Designing an antibody Fv against a Streptomyces oxidoreductase domain

The surface this binder covers is made largely of loops, some rich in glycine, with helical stretches alongside and a mixture of acidic and basic side chains. It belongs to an oxidoreductase C-terminal domain-containing protein from Streptomyces, and the sequence may be just one domain of that protein.

Target: MPGNTLTLRGTSGGGDGWSVCRLRGDRLTAVLAVDRPRDLAQARRLITAATPVDPGRIADPDAPLKTAARAAVGEAVGAV

Starting design: VH: EVQLVESGGGLVQPGGSLRLSCAASGFTFSLYKMNWVRQAPGKGLEWVGFIRSKEYGETTEYSTSVKGRFTISRDNSKNTLYLQMNSLRAEDTAVYYCARSKSGKGFVFWGQGTLVTVSS VL: DIQMTQSPSSLSASVGDRVTITCRASSSLDSIHWYQQKPGKAPKLLIYDTSSLQSGVPSRFSGSGSGTDYTLTISSLQPEDFATYYCQQDAYPPYTFGQGTKLEIK

Predicted starting complex, target first:
């Protein structure tokens, strides 16, 4: 059964900023972001649209969060 | 406060090597992704590469112009960022800056730069 | 690689003028940053995330835009604003800067 997964992006403890993404299966369900405004904006769009995501792609803090989307190739990189 | 100080620049012949250092203070160095940016005389800014924080394995990314010739490293015990430059070319002549970045918030802190001149 | 193209490459203006500099990205972005650089100095961040003012930057500076088209505006040019301005994307490595816009006194 898919459960909730919490995935950290960035550096907890205040370095590069950070965000935590909650996933249920292949859906992003919540985000908390500190000093990562692009993560907040992109996550809200993915959550609102219920866009399927690649959970493994969520964890890379230096890739735009939107590139985790499966149903669409993101703006530049796509869902690898 | 936050300070970044580059050193190690100088005159070097084409094909030569040089190592730059960036001494960091005023923040917990190991928590930050660090960047090198260069500027050829009279030209614009060019990103050289970055090294990720300790939590992300200190992995690196490079611009295509330097990939395979330059290596970024860090020594977190000395709060120092390094740029090893090999197989230097005339077009590598530039002022080299180190910069601290925060994702989506730009490069707030820069060093003063160190000049590298690659010339016969 | 995402190319950032600034326009104009240079601009002459007078104190008190309203100045607009544009930056076009070769692919859609969520946001960009703007830097000011004076001769012999390191760049200074002015605007991050398209429109947010960096601490200590005067309110006459503003930024806007989305997608591929971004602008920096100086509402009333001051003598200390004569410098070179760069836009930058830091979303997709390799990170890239625009070629610069040199703002000169008329």
């Amino acid at each position: 059964m898919p459960g909730n997964t919490l995935t950290l992006r960035g550096t907890s403890g205040g370095g590069d900023g950070w965000s935590v993404c909650r996933l249920r299966g292949d859906r992003l369900t919540a985000v908390l972001a500190v000093d990562r405004p692009r993560d907040l904006a992109q996550a809200r769009r993915l959550i609102t649209a219920a866009t399927p995501v690649d959970p493994g792609r969520i964890a890379d803090p230096d890739a735009p969060l939107k590139t985790a989307a499966r149903a669409a190739v993101g703006e530049a990189v796509g869902a690898v | 406060e936050v300070q970044l100080v580059e050193s190690g620049g100088g005159l070097v012949q084409p094909g030569g090597s040089l190592r730059l250092s960036c001494a960091a203070s005023g923040f917990t160095f190991s928590l930050y992704k660090m960047n090198w940016v260069r500027q050829a005389p009279g030209k614009g800014l060019e990103w050289v590469g970055f090294i990720r924080s300790k939590e992300y394995g200190e992995t690196t990314e490079y611009s295509t112009s330097v990939k395979g010739r330059f290596t970024i490293s860090r020594d977190n015990s000395k709060n120092t960022l390094y740029l090893q430059m090999n197989s230097l070319r005339a077009e590598d002549t530039a002022v080299y800056y180190c910069a601290r970045s925060k994702s989506g918030k730009g490069f707030v802190f820069w060093g003063q730069g160190t000049l590298v001149t690659v010339s016969s | 690689d995402i190319q950032m193209t600034q326009s104009p490459s240079s601009l002459s203006a007078s104190v008190g003028d309203r100045v607009t500099i544009t930056c076009r990205a070769s692919s859609s972005l969520d946001s960009i940053h703007w830097y000011q650089q004076k001769p012999g100095k390191a760049p200074k961040l002015l605007i991050y995330d398209t429109s947010s003012l960096q601490s200590g930057v005067p309110s006459r500076f503003s930024g806007s835009g989305s997608g591929t088209d971004y602008t920096l505006t100086i509402s009333s040019l001051q003598p200390e604003d004569f410098a070179t301005y760069y836009c930058q994307q830091d979303a997709y490595p390799p990170y890239t800067f625009g070629q610069g816009t040199k703002l000169e006194i008329k």

Nothing here is measured in a lab: structures and outcomes alike are computed predictions. Binder residues are marked HC (heavy chain) or LC (light chain), and unmarked residues are the target's. Numbering is sequential along each chain, following no antibody scheme. Each step mutates the working design, the best so far, and is compared with it.

Step 1. Q: HC Y56 hydrogen-bonds to the G10 backbone and rests against G10 and P61. LC D30 hydrogen-bonds to Q42 and forms salt bridges with R45 and K66, while LC D49 touches P37. Does HC Y56F + LC D30E + LC D49I strengthen the binder's hold on the target? A: No, predicted binding gets weaker. The variant cannot be placed reliably on the target. Losing the tyrosine hydroxyl may matter, but the mutations' effects cannot be separated.

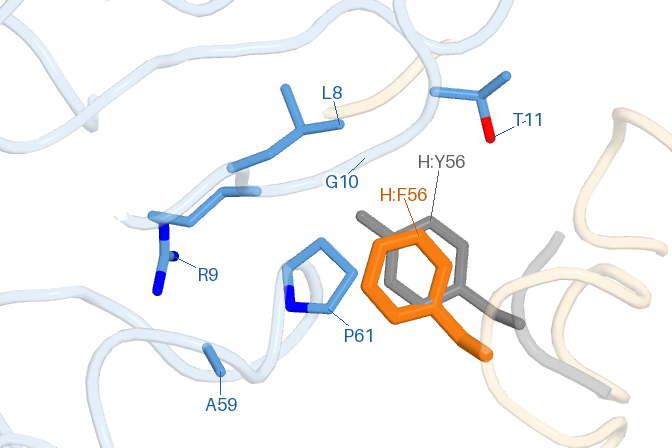
HC Y56F near G10, T11 and P61, with the old side chain gray, the new one orange and target residues blue. Only one of the repeated predictions is pictured each time, with dashes for its possible hydrogen bonds; the discussion ignores those that don't recur across predictions.

Step 2. Q: LC I32 only grazes R38. Should I prioritize LC I32L when choosing which binders to make? A: No, deprioritize it; computed binding falls. No dependable pose emerges, and the faint original contact does not explain why.

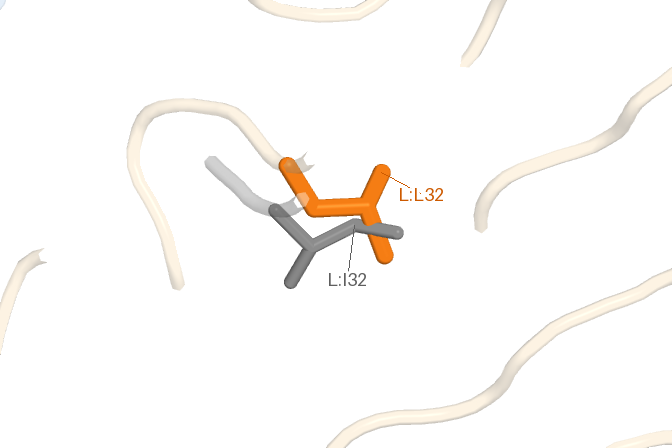
LC I32L, with no target residue close enough to draw.

Step 3. Q: HC R52 lies against D62 in a salt bridge. Is HC R52K predicted to improve on the working design? A: No, they are roughly equal, so arginine stays. Lysine keeps the bridge and also reaches D60, suggesting that either positive side chain suits this acidic patch.

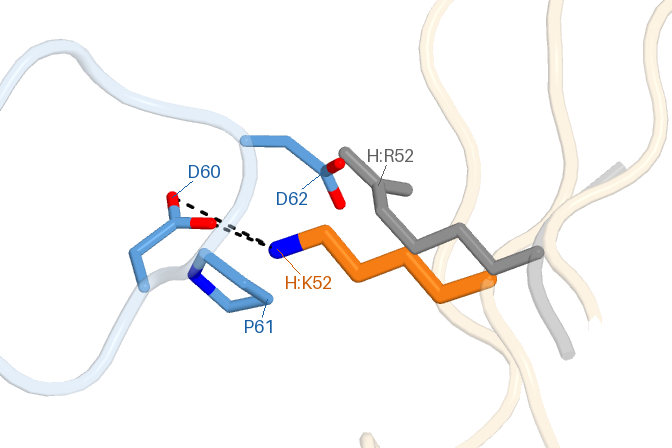
HC R52K beside D60, P61 and D62.

Step 4. Q: HC F50 also rests on D62. Does HC F50Y tighten the hold on the target? A: No, modelled binding stays roughly where it was, and phenylalanine remains. Tyrosine only brushes D62, so this packing probably contributes little.

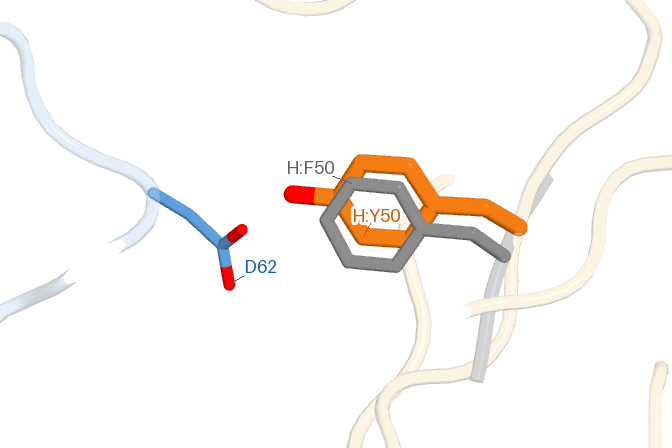
HC F50Y beside D62.

Step 5. Q: LC D90 holds R38 through a salt bridge and a hydrogen bond from its own backbone. Should I prioritize LC D90S? A: No, set it aside; predicted binding drops. The pose becomes uncertain, plausibly because neutral serine cannot balance the arginine's charge.

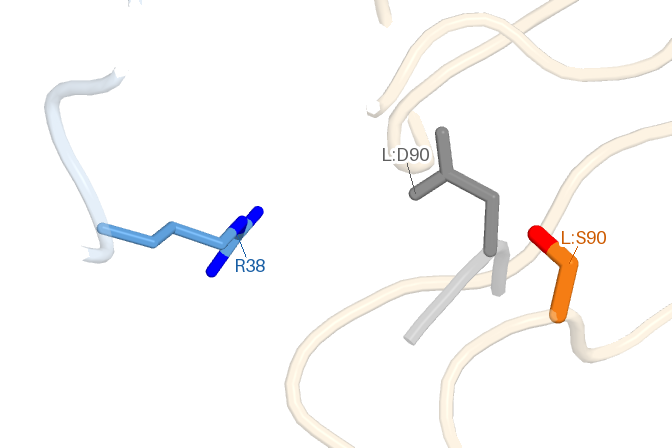
LC D90S beside R38.

Step 6. Q: HC G104, in the CDR-H3 loop, hardly reaches R38. Would you tell me whether HC G104Q is predicted to be an improvement? A: Yes, a large one, and it enters the working design. Glutamine lies along R36, P37 and R38, hydrogen-bonding to the D39 side chain and the backbones of R38 and D39, while its own backbone bonds to that of D35. Nearby, HC S103 gains contact with D35, and HC K105 with P37. A long polar side chain appears to fill space that glycine leaves empty.

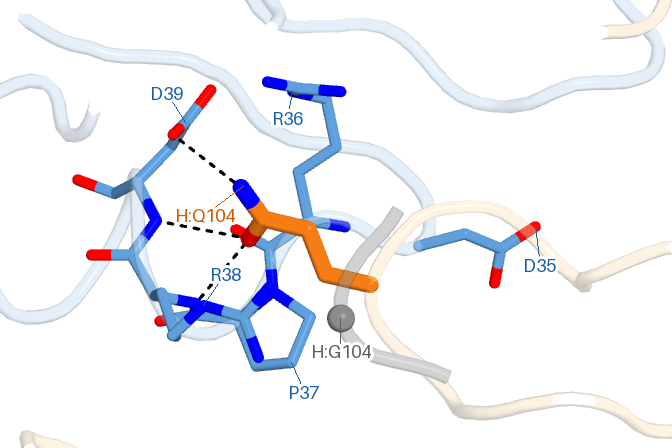
HC G104Q along the stretch from D35 to D39.

Step 7. Q: HC R52 pairs with D62, HC S101 skims D16, and HC K105 pairs with D35 while touching P37. Does HC R52V + HC S101I + HC K105S strengthen the hold? A: No, predicted binding gets far weaker. The model finds no trustworthy placement. Removing positive charges that face aspartates is a likely cause, though no single mutation can be blamed.

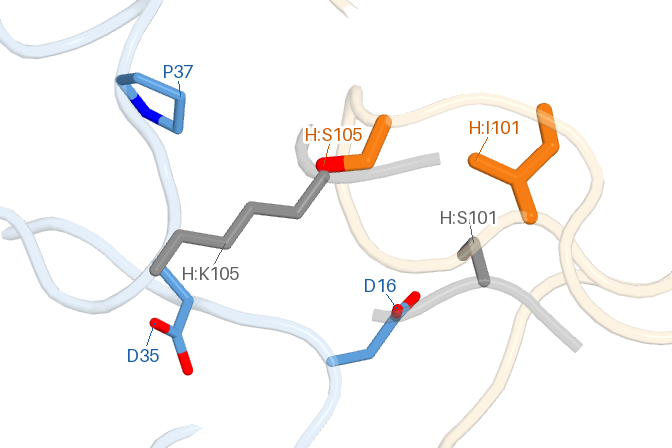
HC K105S + HC S101I with D16, D35 and P37.

Step 8. Q: HC Y32 sits against G15 and D16 and hydrogen-bonds to the G15 backbone. Should I put HC Y32H first in line? A: There is no particular reason to; computed binding is about unchanged, and tyrosine stays. Histidine retains only the packing against D16, which suggests the bond to G15 is dispensable.

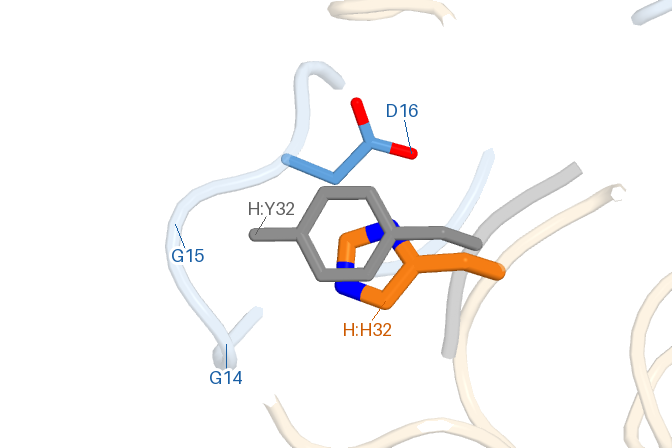
HC Y32H beside G14, G15 and D16.

Step 9. Q: LC Y92, in CDR-L3, leans on P64. Is LC Y92Q predicted to beat the working design? A: No, it is a large setback. Glutamine merely brushes D62 and P64, and HC Q104 loses its P37 contact and its bonds to the D35 and D39 backbones. Aromatic rings stack well on proline, and a flexible amide probably cannot substitute.

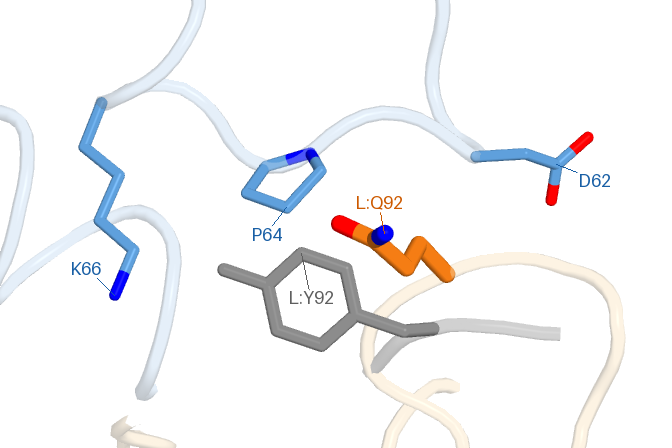
LC Y92Q with D62, P64 and K66.

Step 10. Q: LC S31 hydrogen-bonds to R38. Does LC S31D give the binder a firmer grip? A: No, modelled binding is much weaker. Despite its opposite charge, the new aspartate scarcely meets R38, which instead engages LC H33 and LC D49. HC S103 and HC Q104 also lose bonds to the D35 backbone. The added charge may disturb the arrangement around the arginine.

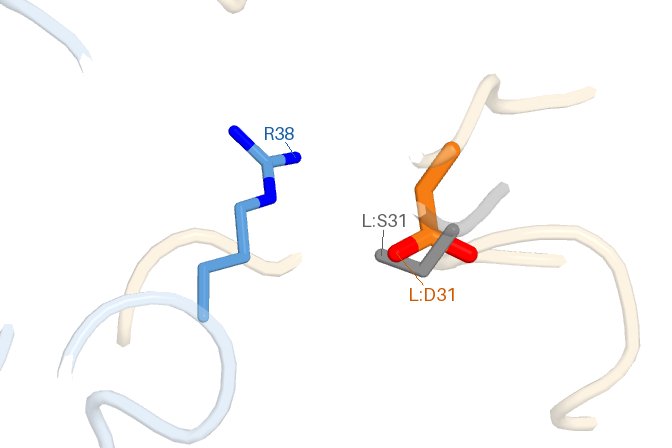
LC S31D beside R38.

Step 11. Q: HC Y32 contacts G15 and D16, LC D90 holds R38, and LC Y92 covers P64. Should I prioritize HC Y32V + LC D90P + LC Y92W? A: No, deprioritize it; expected binding falls sharply. Valine meets G14 and tryptophan still covers P64, but proline gives up the salt bridge and hydrogen bond to R38. CDR-H3 trades bonds with D35 and R36 for bonds with G15 and D16. The lost charge echoes step 5, although it is not isolated here.

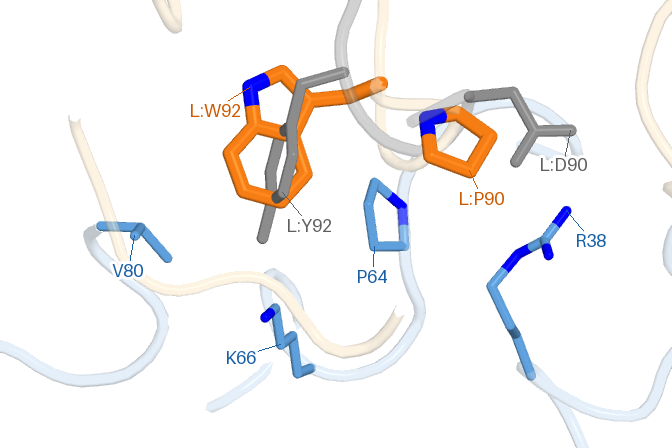
LC Y92W + LC D90P with R38, P64 and K66.

Step 12. Q: HC Y32 contacts G15 and D16, HC S101 grazes D16, and HC S103 hydrogen-bonds with D16, D35 and R36. Could you say whether HC Y32H + HC S101A + HC S103V is predicted to be an improvement? A: Yes, it is, and all three mutations carry forward. Histidine bonds to the G14 backbone, alanine stays marginal, and valine nestles against D16 and R36 while keeping its backbone bond to D16. That packing may help, but credit belongs to the set. HC Q104 sheds the same contacts as in step 9, so they seem not to be essential.

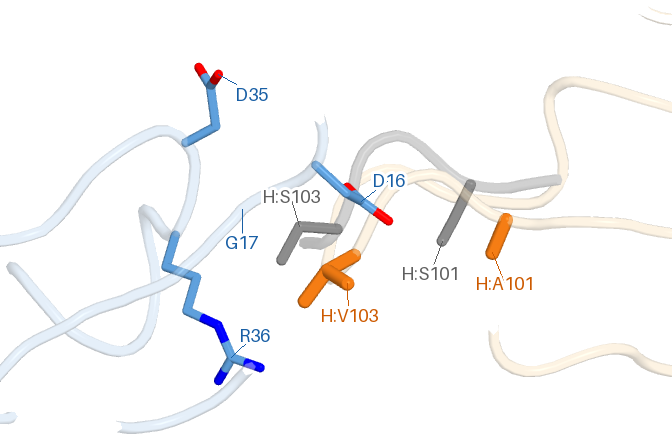
HC S103V + HC S101A with D16, G17, D35 and R36.

Step 13. Q: HC V103 touches D16 and R36, HC Q104 engages R36, R38 and D39, and LC D30 bonds with Q42 and K66. Does HC V103G + HC Q104L + LC D30S strengthen the hold? A: No, predicted binding weakens greatly. No reliable pose is found. The set removes a packing side chain, a hydrogen-bonding amide and a negative charge, any of which could matter.

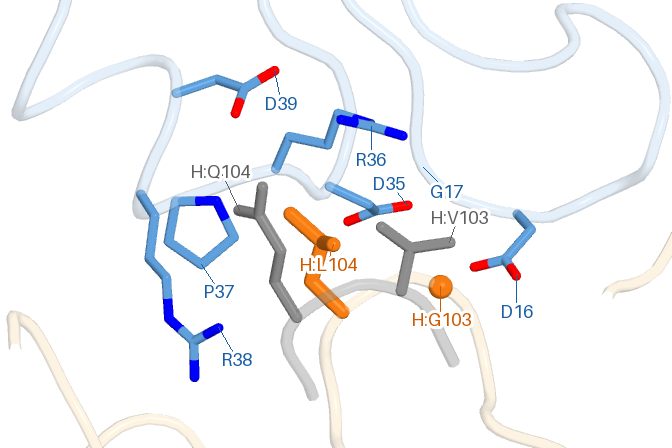
HC Q104L + HC V103G laid onto the earlier design's pose, near D16, R36, R38 and D39.

Step 14. Q: LC D49, in CDR-L2, rests against P37. Should I favor LC D49W when choosing what to make? A: No, pass it over; computed binding falls. Tryptophan covers P37 and R38, and LC Y92 gains a bond to K66, but LC D30 loses its K66 salt bridge and HC H32 its bond to G14. The bulky ring may nudge the binder out of position.

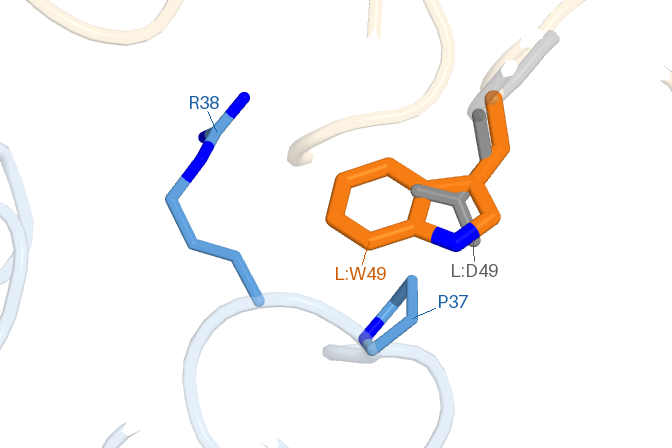
LC D49W beside P37 and R38.

Step 15. Q: LC S31 still hydrogen-bonds to R38. Is LC S31W predicted to improve on the working design? A: No, it is a move backward. Tryptophan spreads over R38, A41 and Q42 but loses the hydrogen bond, and R38 pairs with LC D49, as in step 10. Both results suggest that serine's small hydroxyl helps position the arginine.

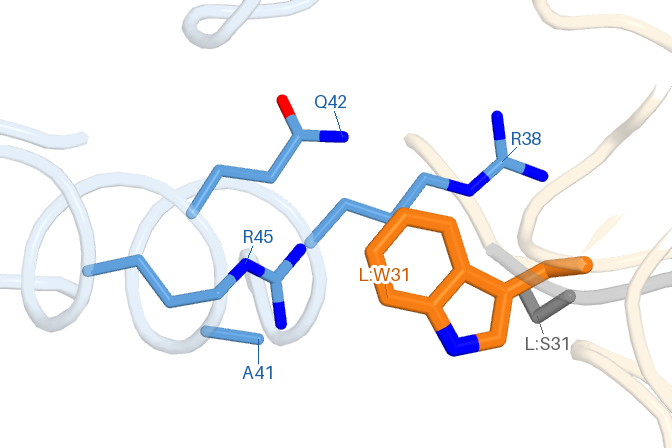
LC S31W with R38, A41, Q42 and R45.

Step 16. Q: HC S53, in CDR-H2, has no consistent contact with the target. Does HC S53D strengthen the binder's hold? A: Yes, it strengthens predicted binding and is kept. Aspartate hydrogen-bonds to T11, while HC E55 gains packing against T11, HC L31 against G14 and HC V103 against G17. The carboxylate reaches farther than serine's hydroxyl and may steady the binder on this glycine-rich loop.

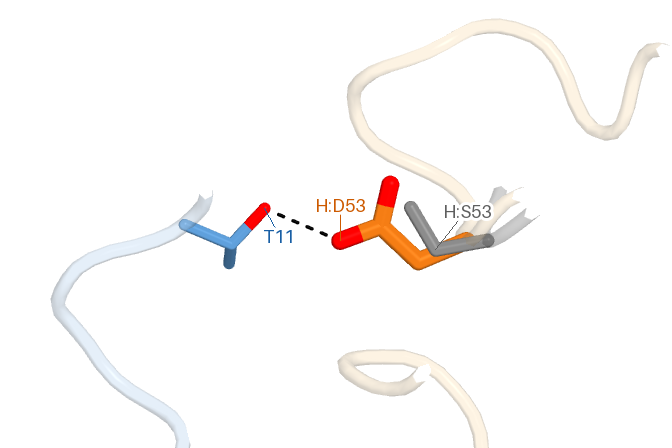
HC S53D beside T11.

The best design overall comes from step 16 and carries HC Y32H + HC S53D + HC S101A + HC S103V + HC G104Q, with the light chain unchanged. It is predicted to bind far better than the start, and its interface is modelled with confidence.

Final design: VH: EVQLVESGGGLVQPGGSLRLSCAASGFTFSLHKMNWVRQAPGKGLEWVGFIRDKEYGETTEYSTSVKGRFTISRDNSKNTLYLQMNSLRAEDTAVYYCARAKVQKGFVFWGQGTLVTVSS VL: DIQMTQSPSSLSASVGDRVTITCRASSSLDSIHWYQQKPGKAPKLLIYDTSSLQSGVPSRFSGSGSGTDYTLTISSLQPEDFATYYCQQDAYPPYTFGQGTKLEIK

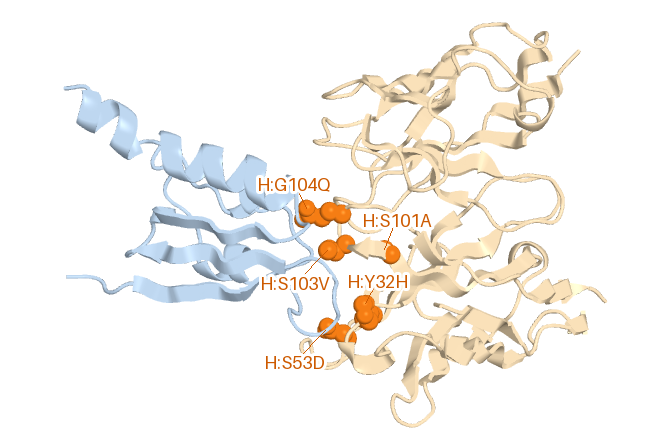
The final complex, with the target pale blue, the binder pale orange and side chains that differ from the start as orange spheres.

What does this target want from a binder? The predictions favor a CDR-H3 that follows the stretch from D35 to D39, above all with a long polar glutamine at HC 104. Beside it, HC K105 supplies a positive charge for D35 and HC V103 supplies compact packing, though valine is supported only together with HC H32 and HC A101. Along the glycine-rich loop, they favor aspartate at HC 53 for T11, with HC Y56 bonding to G10. Positive side chains at HC 33 and HC 52 meet D62, and either arginine or lysine serves at the latter.

On the light chain, the predictions favor a small hydroxyl at LC 31 and an acid at LC 90 to hold R38, plus an aromatic ring at LC 92 over P64, with LC D30 retained for Q42 and K66. They argue against stripping out salt bridges, placing tryptophan at LC 31 or LC 49, adding an acid at LC 31, or even exchanging LC I32 for leucine.